# Editing a nanobody against a TF-B3 domain-containing protein

The target was a TF-B3 domain-containing protein from Cucurbitaceae.

Target sequence: MAVIQNIIGECSPPFVKQLMKTDVTESQGRLALHKEFVTRNLIPMFNRGENLKNGISVTVYDSEGREYDMIFKFWTSKLYVLTKSWNKFYKSNNLTRPGEFISVWMFRHVVNRKLCFAIMRGDAEQR

Starting nanobody, numbered sequentially along its chain: QVQLVESGGGVVQPGRSLRLSCAASGFSLRLWGMGWYRQAPGKQRELVASIMPFLSGTNYADSVKGRFTISRDNSKNTMYLQMNSLKPEDTAVYYCAKSNGGFSRGDFAYWGQGTQVTVSS

A model of the two together, with the target as the first chain:
């Protein structure tokens, strides 16, 4: 089996985010990403045809290597978000409380050329 | 200030082992891609091994695959390179490096001063 490092191309710097109440509210169904992270570190990595207004189909990986299909988009002219499978992601990773930290990276899949995210909860060494 | 301090270099006979250490300060090692480069006399610096902050990702140059192992201990903010079955062609100054984004050769922006490894009989 090919190891995961064989699929990871260009990769963003890390973004450490403290989860807001609205990030873990089921009716919202989205993770908000800070404007500066997106505009400074993520948008420069886009290929032709990838734009946040139309939405970008992405694969999100958790710490166990589980895959979640999501949409990365600029929503309602207001927020940069990951949506679609975010509720499943945060519940499966026991991220149900606001105030917890996550670390986020975006990378280019070297085989299928898709944009992907890796999202990990904080660990005891961070605390 | 980002600081990277390599240690563990030395002179050894072919077939022996060495373990290099890279003590990092000024940043959390667990969040960033890290790598080992080497530069032999008269040659360009080459990426030997890299380790990513997620999904247990590691990469190795073909010339060291199966002989060298990159690892890290996040609690000590330290990265390692275990070098087994050393050959004379492994003789070089070894540098640890921190990525500022990606994991390709040109993405490593911060460097230590290096540690000499000499493999000779």

All structures and outcomes below were computed predictions, not measurements.

## Mutant 1: M52F

Met52, in the nanobody's CDR2 loop, rested against target Ile8. Replacing it with phenylalanine gave a mutant that ranked higher than the starting design and became the current lead.

Phe52 kept that contact and also reached target Cys11. Nearby, binder Thr58 gained backbone hydrogen bonds with target Ile4 and Asn6, and binder Asn59 bonded to the Asn6 backbone. The rigid ring probably helped settle this target loop alongside CDR2.

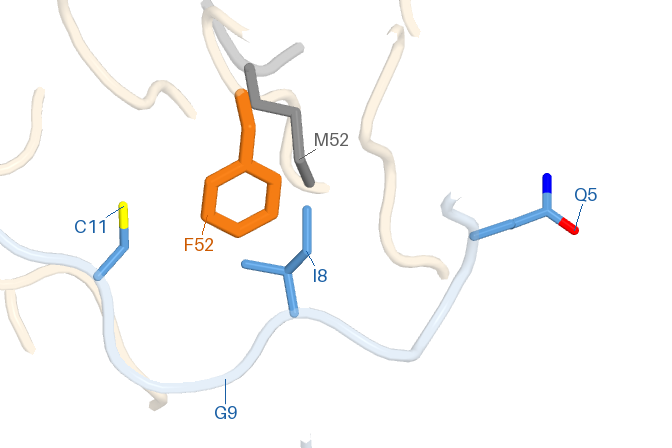
M52F beside target Gln5, Ile8, Gly9 and Cys11, with the old side chain gray, the new one orange and target residues blue. Dashes in these pictures mark polar contacts in a single prediction; only those that persist from model to model count as bonds in the text.

## Mutant 2: G33V and S104G

Binder Gly33, in CDR1, had no consistent target contact, while Gly104's predecessor, Ser104 in CDR3, grazed target Glu10. The double mutant ranked higher, and both edits were carried forward.

Val33 now packed against target Cys11, and Gly104 still only brushed Glu10. Extra hydrophobic contact may have helped, but neither edit was tested alone.

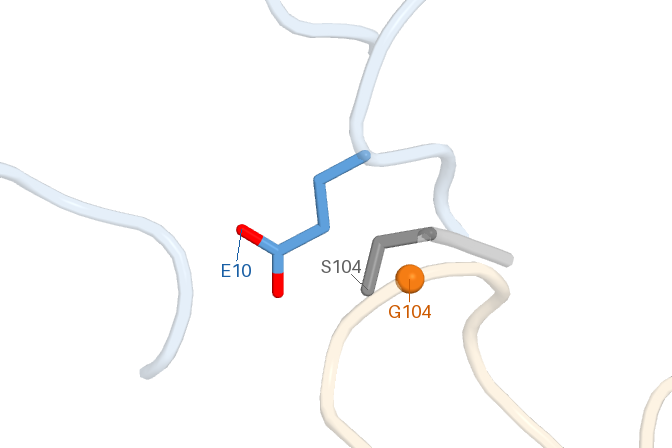
S104G next to target Glu10.

## Mutant 3: W32Y

Trp32 in CDR1 lay against target Pro13 and Pro14. With tyrosine there, the design ranked lower than the current lead, so tryptophan stayed.

Tyr32 held neither proline. Binder Leu31 also lost target Pro14, and binder Val33 lost target Cys11, although CDR2 gained contacts with target Phe107 and Met120. Prolines pack well on aromatic faces, and the broader tryptophan probably covered this pair better.

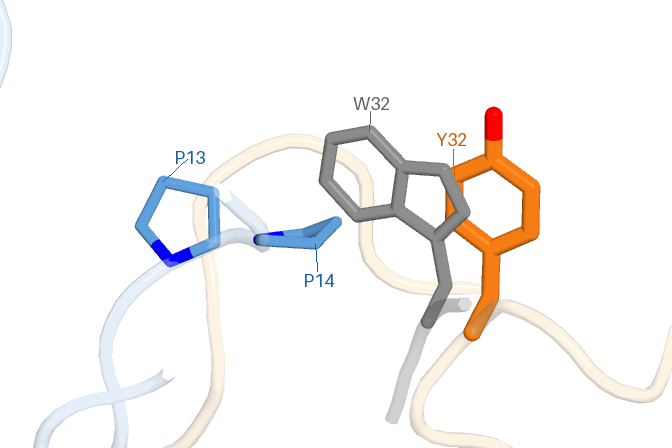
W32Y with target Pro13 and Pro14.

## Mutant 4: L29S, W32Y and V33L

All three edits fell in CDR1, where Leu29 had no lasting target contact, Trp32 covered target Pro13 and Pro14, and Val33 met target Cys11. This combination ranked far lower and was dropped.

Tyr32 kept only Pro14, while Ser29 and Leu33 had no stable partner. Binder Phe52 lost Cys11, and binder Thr58 lost its backbone bonds to the target. The disturbance seemed to spread into CDR2, though no single edit could be blamed.

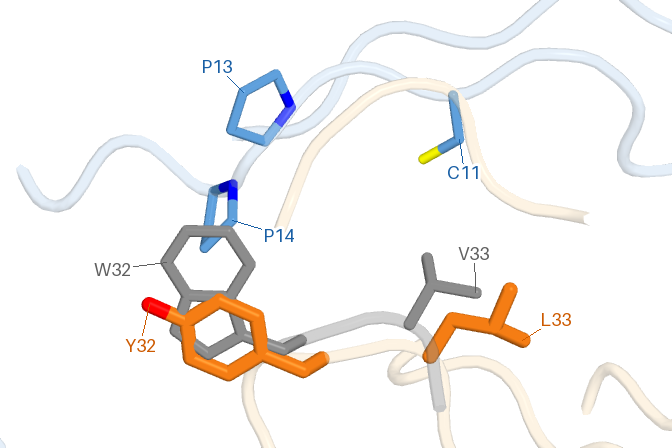
W32Y and V33L near target Cys11, Pro13 and Pro14.

## Mutant 5: F103Y

Phe103 in CDR3 packed against target Cys11 and shared a backbone hydrogen bond with it. Tyrosine left the ranking about the same, and the current lead was retained.

Tyr103 preserved both interactions and added target Gly9 and Glu10. Binder Phe54 gained target Met120, while binder Val33 lost Cys11. The extra hydroxyl appeared to fit without offering a clear advantage.

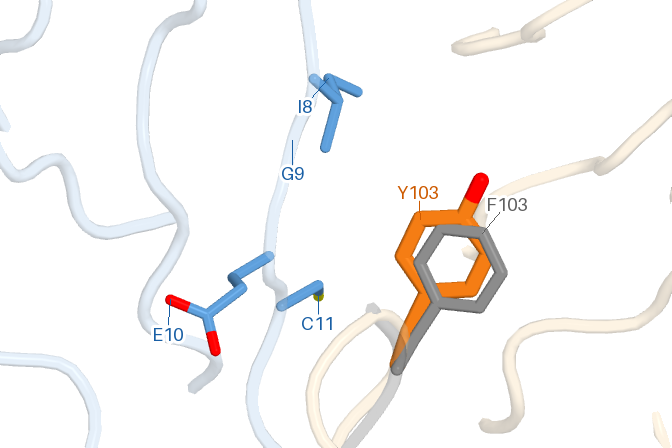
F103Y alongside target Ile8, Gly9, Glu10 and Cys11.

## Mutant 6: F54R, G57L and R105I

In CDR2, Phe54 sat among target Ile8, Cys11, Trp105, Phe107 and Ala118, and Gly57 skimmed target Ile4 and Ile8. Arg105 in CDR3 formed a salt bridge with target Glu10. Edited at all three sites, the nanobody ranked far lower and was discarded.

It could not be placed reliably on the target, so its contacts were unknown. Putting a charge into a hydrophobic patch, crowding a glycine site and removing a salt bridge were all plausible causes.

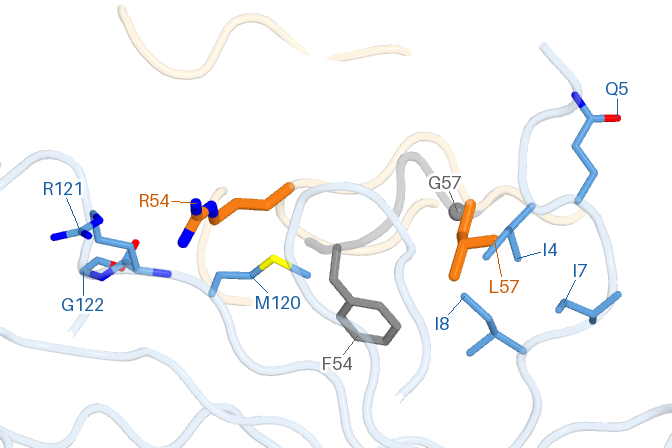
F54R and G57L laid onto the current lead's pose, near target Ile4, Gln5, Ile8 and Met120.

## Mutant 7: V33G, F52V and G104S

Binder Val33 touched target Cys11, binder Phe52 spanned target Ile8 and Cys11, and binder Gly104 brushed target Glu10. This mutant, which restored two starting residues and put valine at 52, ranked lower and was not kept.

Gly33 lost its contact and Val52 scarcely reached Ile8. The hydrogen bonds gained in mutant 1 disappeared. Ser104 bonded to the Glu10 backbone and binder Leu31 picked up target Val16, apparently too little to compensate.

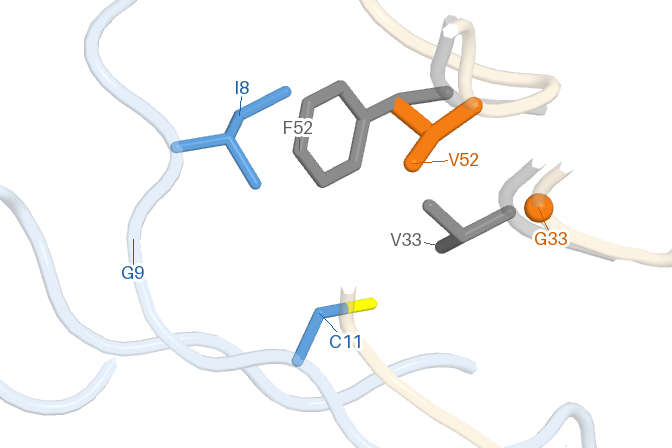
F52V and V33G with target Ile8, Gly9 and Cys11.

## Mutant 8: V33F, G57Y and T58H

On the binder, Val33 leaned on target Cys11, Gly57 lightly touched target Ile4 and Ile8, and Thr58 paired its backbone with target Ile4 and Asn6. The mutant ranked far below the current lead, which stayed in place.

No dependable binding arrangement was predicted. Three bulky rings may have obstructed the close approach that backbone pairing needs, but their effects could not be separated.

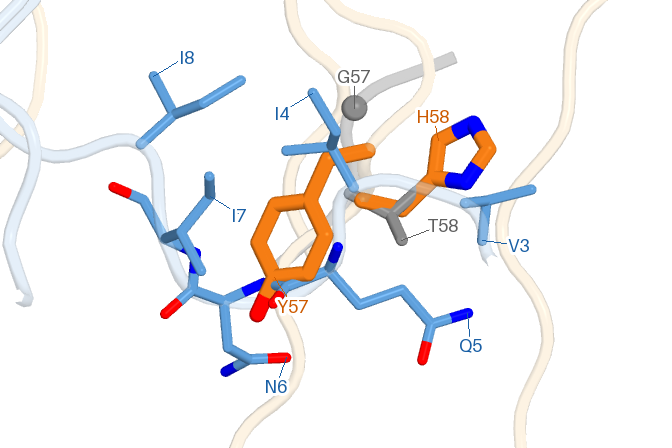
G57Y and T58H superimposed on the current lead's pose, beside target residues Val3 through Ile8.

## Mutant 9: N100D

Asn100 in CDR3 made no regular contact with the target. Swapping it for negatively charged aspartate produced a roughly equal ranking, and the edit was not adopted.

Asp100 likewise had no target partner. Binder Arg105 gained packing with target Pro44 and Met45, while hydrogen bonds from binder Thr58 to target Ile4 and from binder Asn59 to target Asn6 vanished. These indirect shifts may have offset each other.

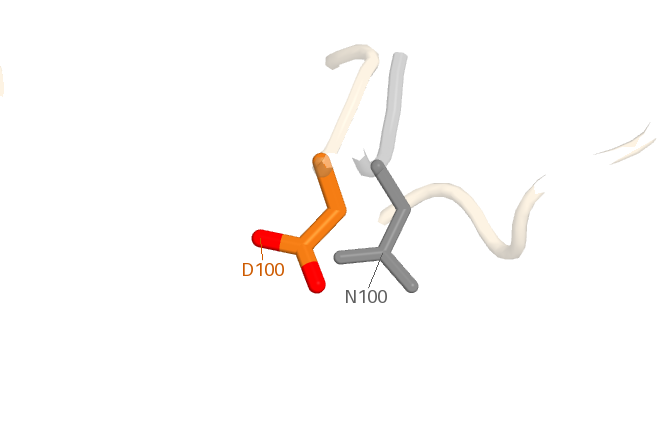
N100D, with no target residue close enough to draw.

## Mutant 10: F52V

Binder Phe52, which bridged target Ile8 and Cys11, was now changed to valine on its own. The result ranked far lower, and phenylalanine remained.

Val52 held Ile8 but not Cys11, and the hydrogen bonds from mutant 1 were lost again. New contacts, from binder Leu31 to target Asp123 and binder Thr58 to target Gln5, did not rescue it. Valine was probably too short to support the target loop. The contacts did not clearly explain why mutant 7, also carrying this edit, suffered less.

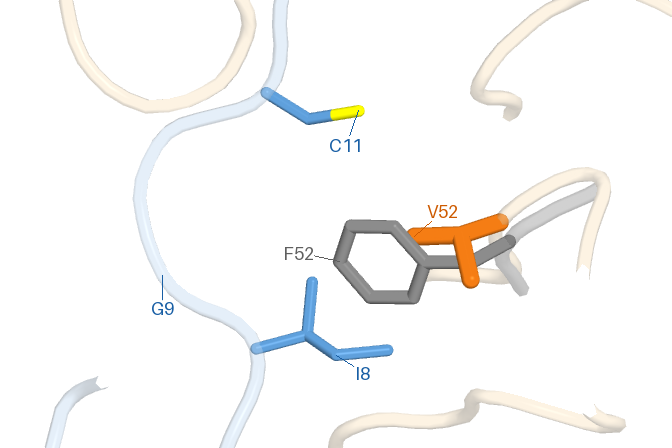
F52V facing target Ile8, Gly9 and Cys11.

## Mutant 11: F52A

Alanine removed the ring that binder Phe52 placed against target Ile8 and Cys11. This mutant ranked lower and was set aside.

Ala52 only grazed Ile8. Binder Thr58 lost its backbone bonds and binder Leu55 traded target Ile4 for Phe107, though binder Gly102 gained a backbone bond with Cys11. Like methionine and valine, alanine lacked the Cys11 packing that seemed to favor phenylalanine. Size was not the whole story, since alanine cost less than valine.

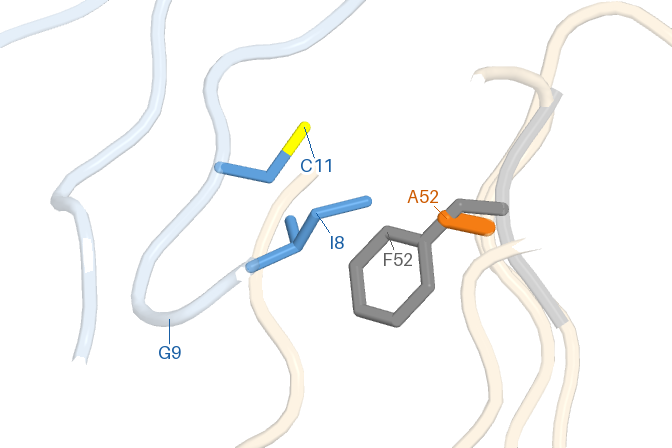
F52A near target Ile8, Gly9 and Cys11.

## Mutant 12: S56I

Ser56 in CDR2 made only glancing contact with target Val3 and Ile4. Isoleucine there ranked far lower and was rejected.

The prediction gave no trustworthy placement on the target. A bulky, branched side chain may have distorted the CDR2 turn or crowded the target. Light contact evidently did not mean a position was free to change.

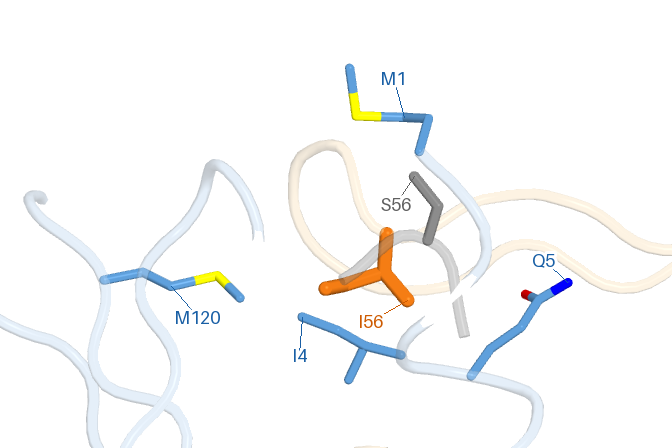
S56I overlaid on the current lead's pose, with target Met1, Ile4, Gln5 and Met120.

## Mutant 13: F103L

Binder Phe103 held target Cys11 through packing and a backbone hydrogen bond. The leucine mutant ranked lower, leaving the current lead unchanged.

Leu103 made no persistent contact. Binder Arg105 lost its salt bridge to target Glu10, and binder Thr58 and Tyr60 lost hydrogen bonds to target Ile4 and Asn6, respectively. Since tyrosine was tolerated, an aromatic ring probably helped position CDR3.

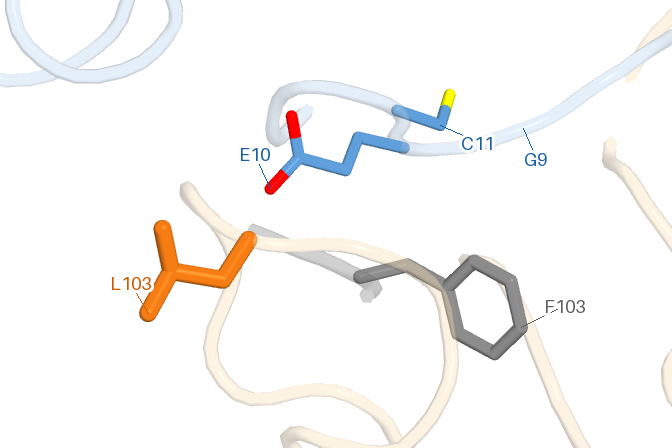
F103L beside target Gly9, Glu10 and Cys11.

## Mutant 14: W32N and F54L

Binder Trp32 covered target Pro13 and Pro14, while binder Phe54 nestled among target Ile8, Cys11, Trp105, Phe107 and Ala118. With both rings replaced, the design ranked far lower and was abandoned.

The modelled complex was too uncertain to assign contacts. Losing two broad hydrophobic surfaces was a likely cause, though each edit's share was unknown.

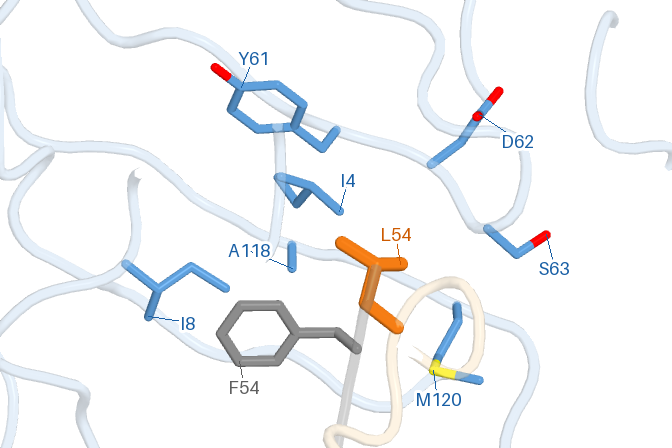
F54L among target residues including Ile4, Ile8, Tyr61, Ala118 and Met120.

## Mutant 15: L29F, N100D and F103Y

Binder Leu29 and Asn100 had no stable target partners, while binder Phe103 packed and hydrogen-bonded with target Cys11. Together the edits ranked higher, and all three were kept.

Tyr103 retained both Cys11 interactions and added target Gly9. Phe29 and Asp100 formed no lasting contacts, and binder Val33 lost Cys11. N100D and F103Y had each been neutral alone, so the gain may have come from Phe29 shaping CDR1 or from the combination. The contacts did not settle which.

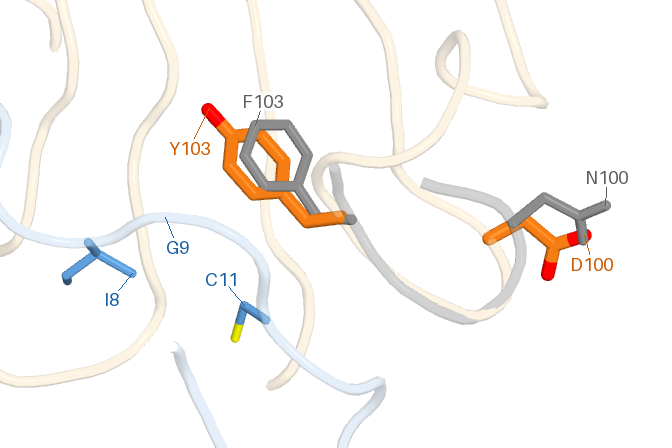
F103Y and N100D, shown with target Ile8, Gly9 and Cys11.

## The final design and what this target wants

Mutant 15 was the best overall, carrying L29F, G33V, M52F, N100D, F103Y and S104G. It ranked far higher than the start, with a confidently predicted interface.

Final sequence: QVQLVESGGGVVQPGRSLRLSCAASGFSFRLWVMGWYRQAPGKQRELVASIFPFLSGTNYADSVKGRFTISRDNSKNTMYLQMNSLKPEDTAVYYCAKSDGGYGRGDFAYWGQGTQVTVSS

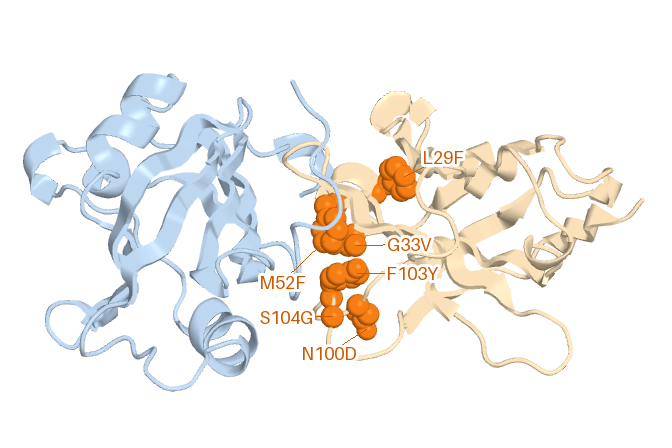
The whole final complex, with the target pale blue, the binder pale orange and side chains that differ from the start as orange spheres.

The predictions favored aromatic side chains along the target's loop from Ile4 to Pro14: binder Phe52 against Ile8 and Cys11, binder Trp32 over Pro13 and Pro14, and phenylalanine or tyrosine at binder position 103 against Cys11. Binder Phe54 filled the hydrophobic patch around target Trp105, Phe107, Ala118 and Met120, supported by binder Leu31, Pro53 and Leu55.

Polar contacts completed the modelled interface. Binder Thr58, Asn59 and Tyr60 hydrogen-bonded along the same target loop, while binder Arg30 and Arg105 formed salt bridges with target Asp123 and Glu10, respectively.

The predictions disfavored smaller side chains at binder positions 32 and 52, leucine at 103, and isoleucine in place of the small Ser56. Replacing Phe54 or Arg105, or enlarging Val33, Gly57 or Thr58, also looked best avoided in the binder, although those edits were tested only in combinations.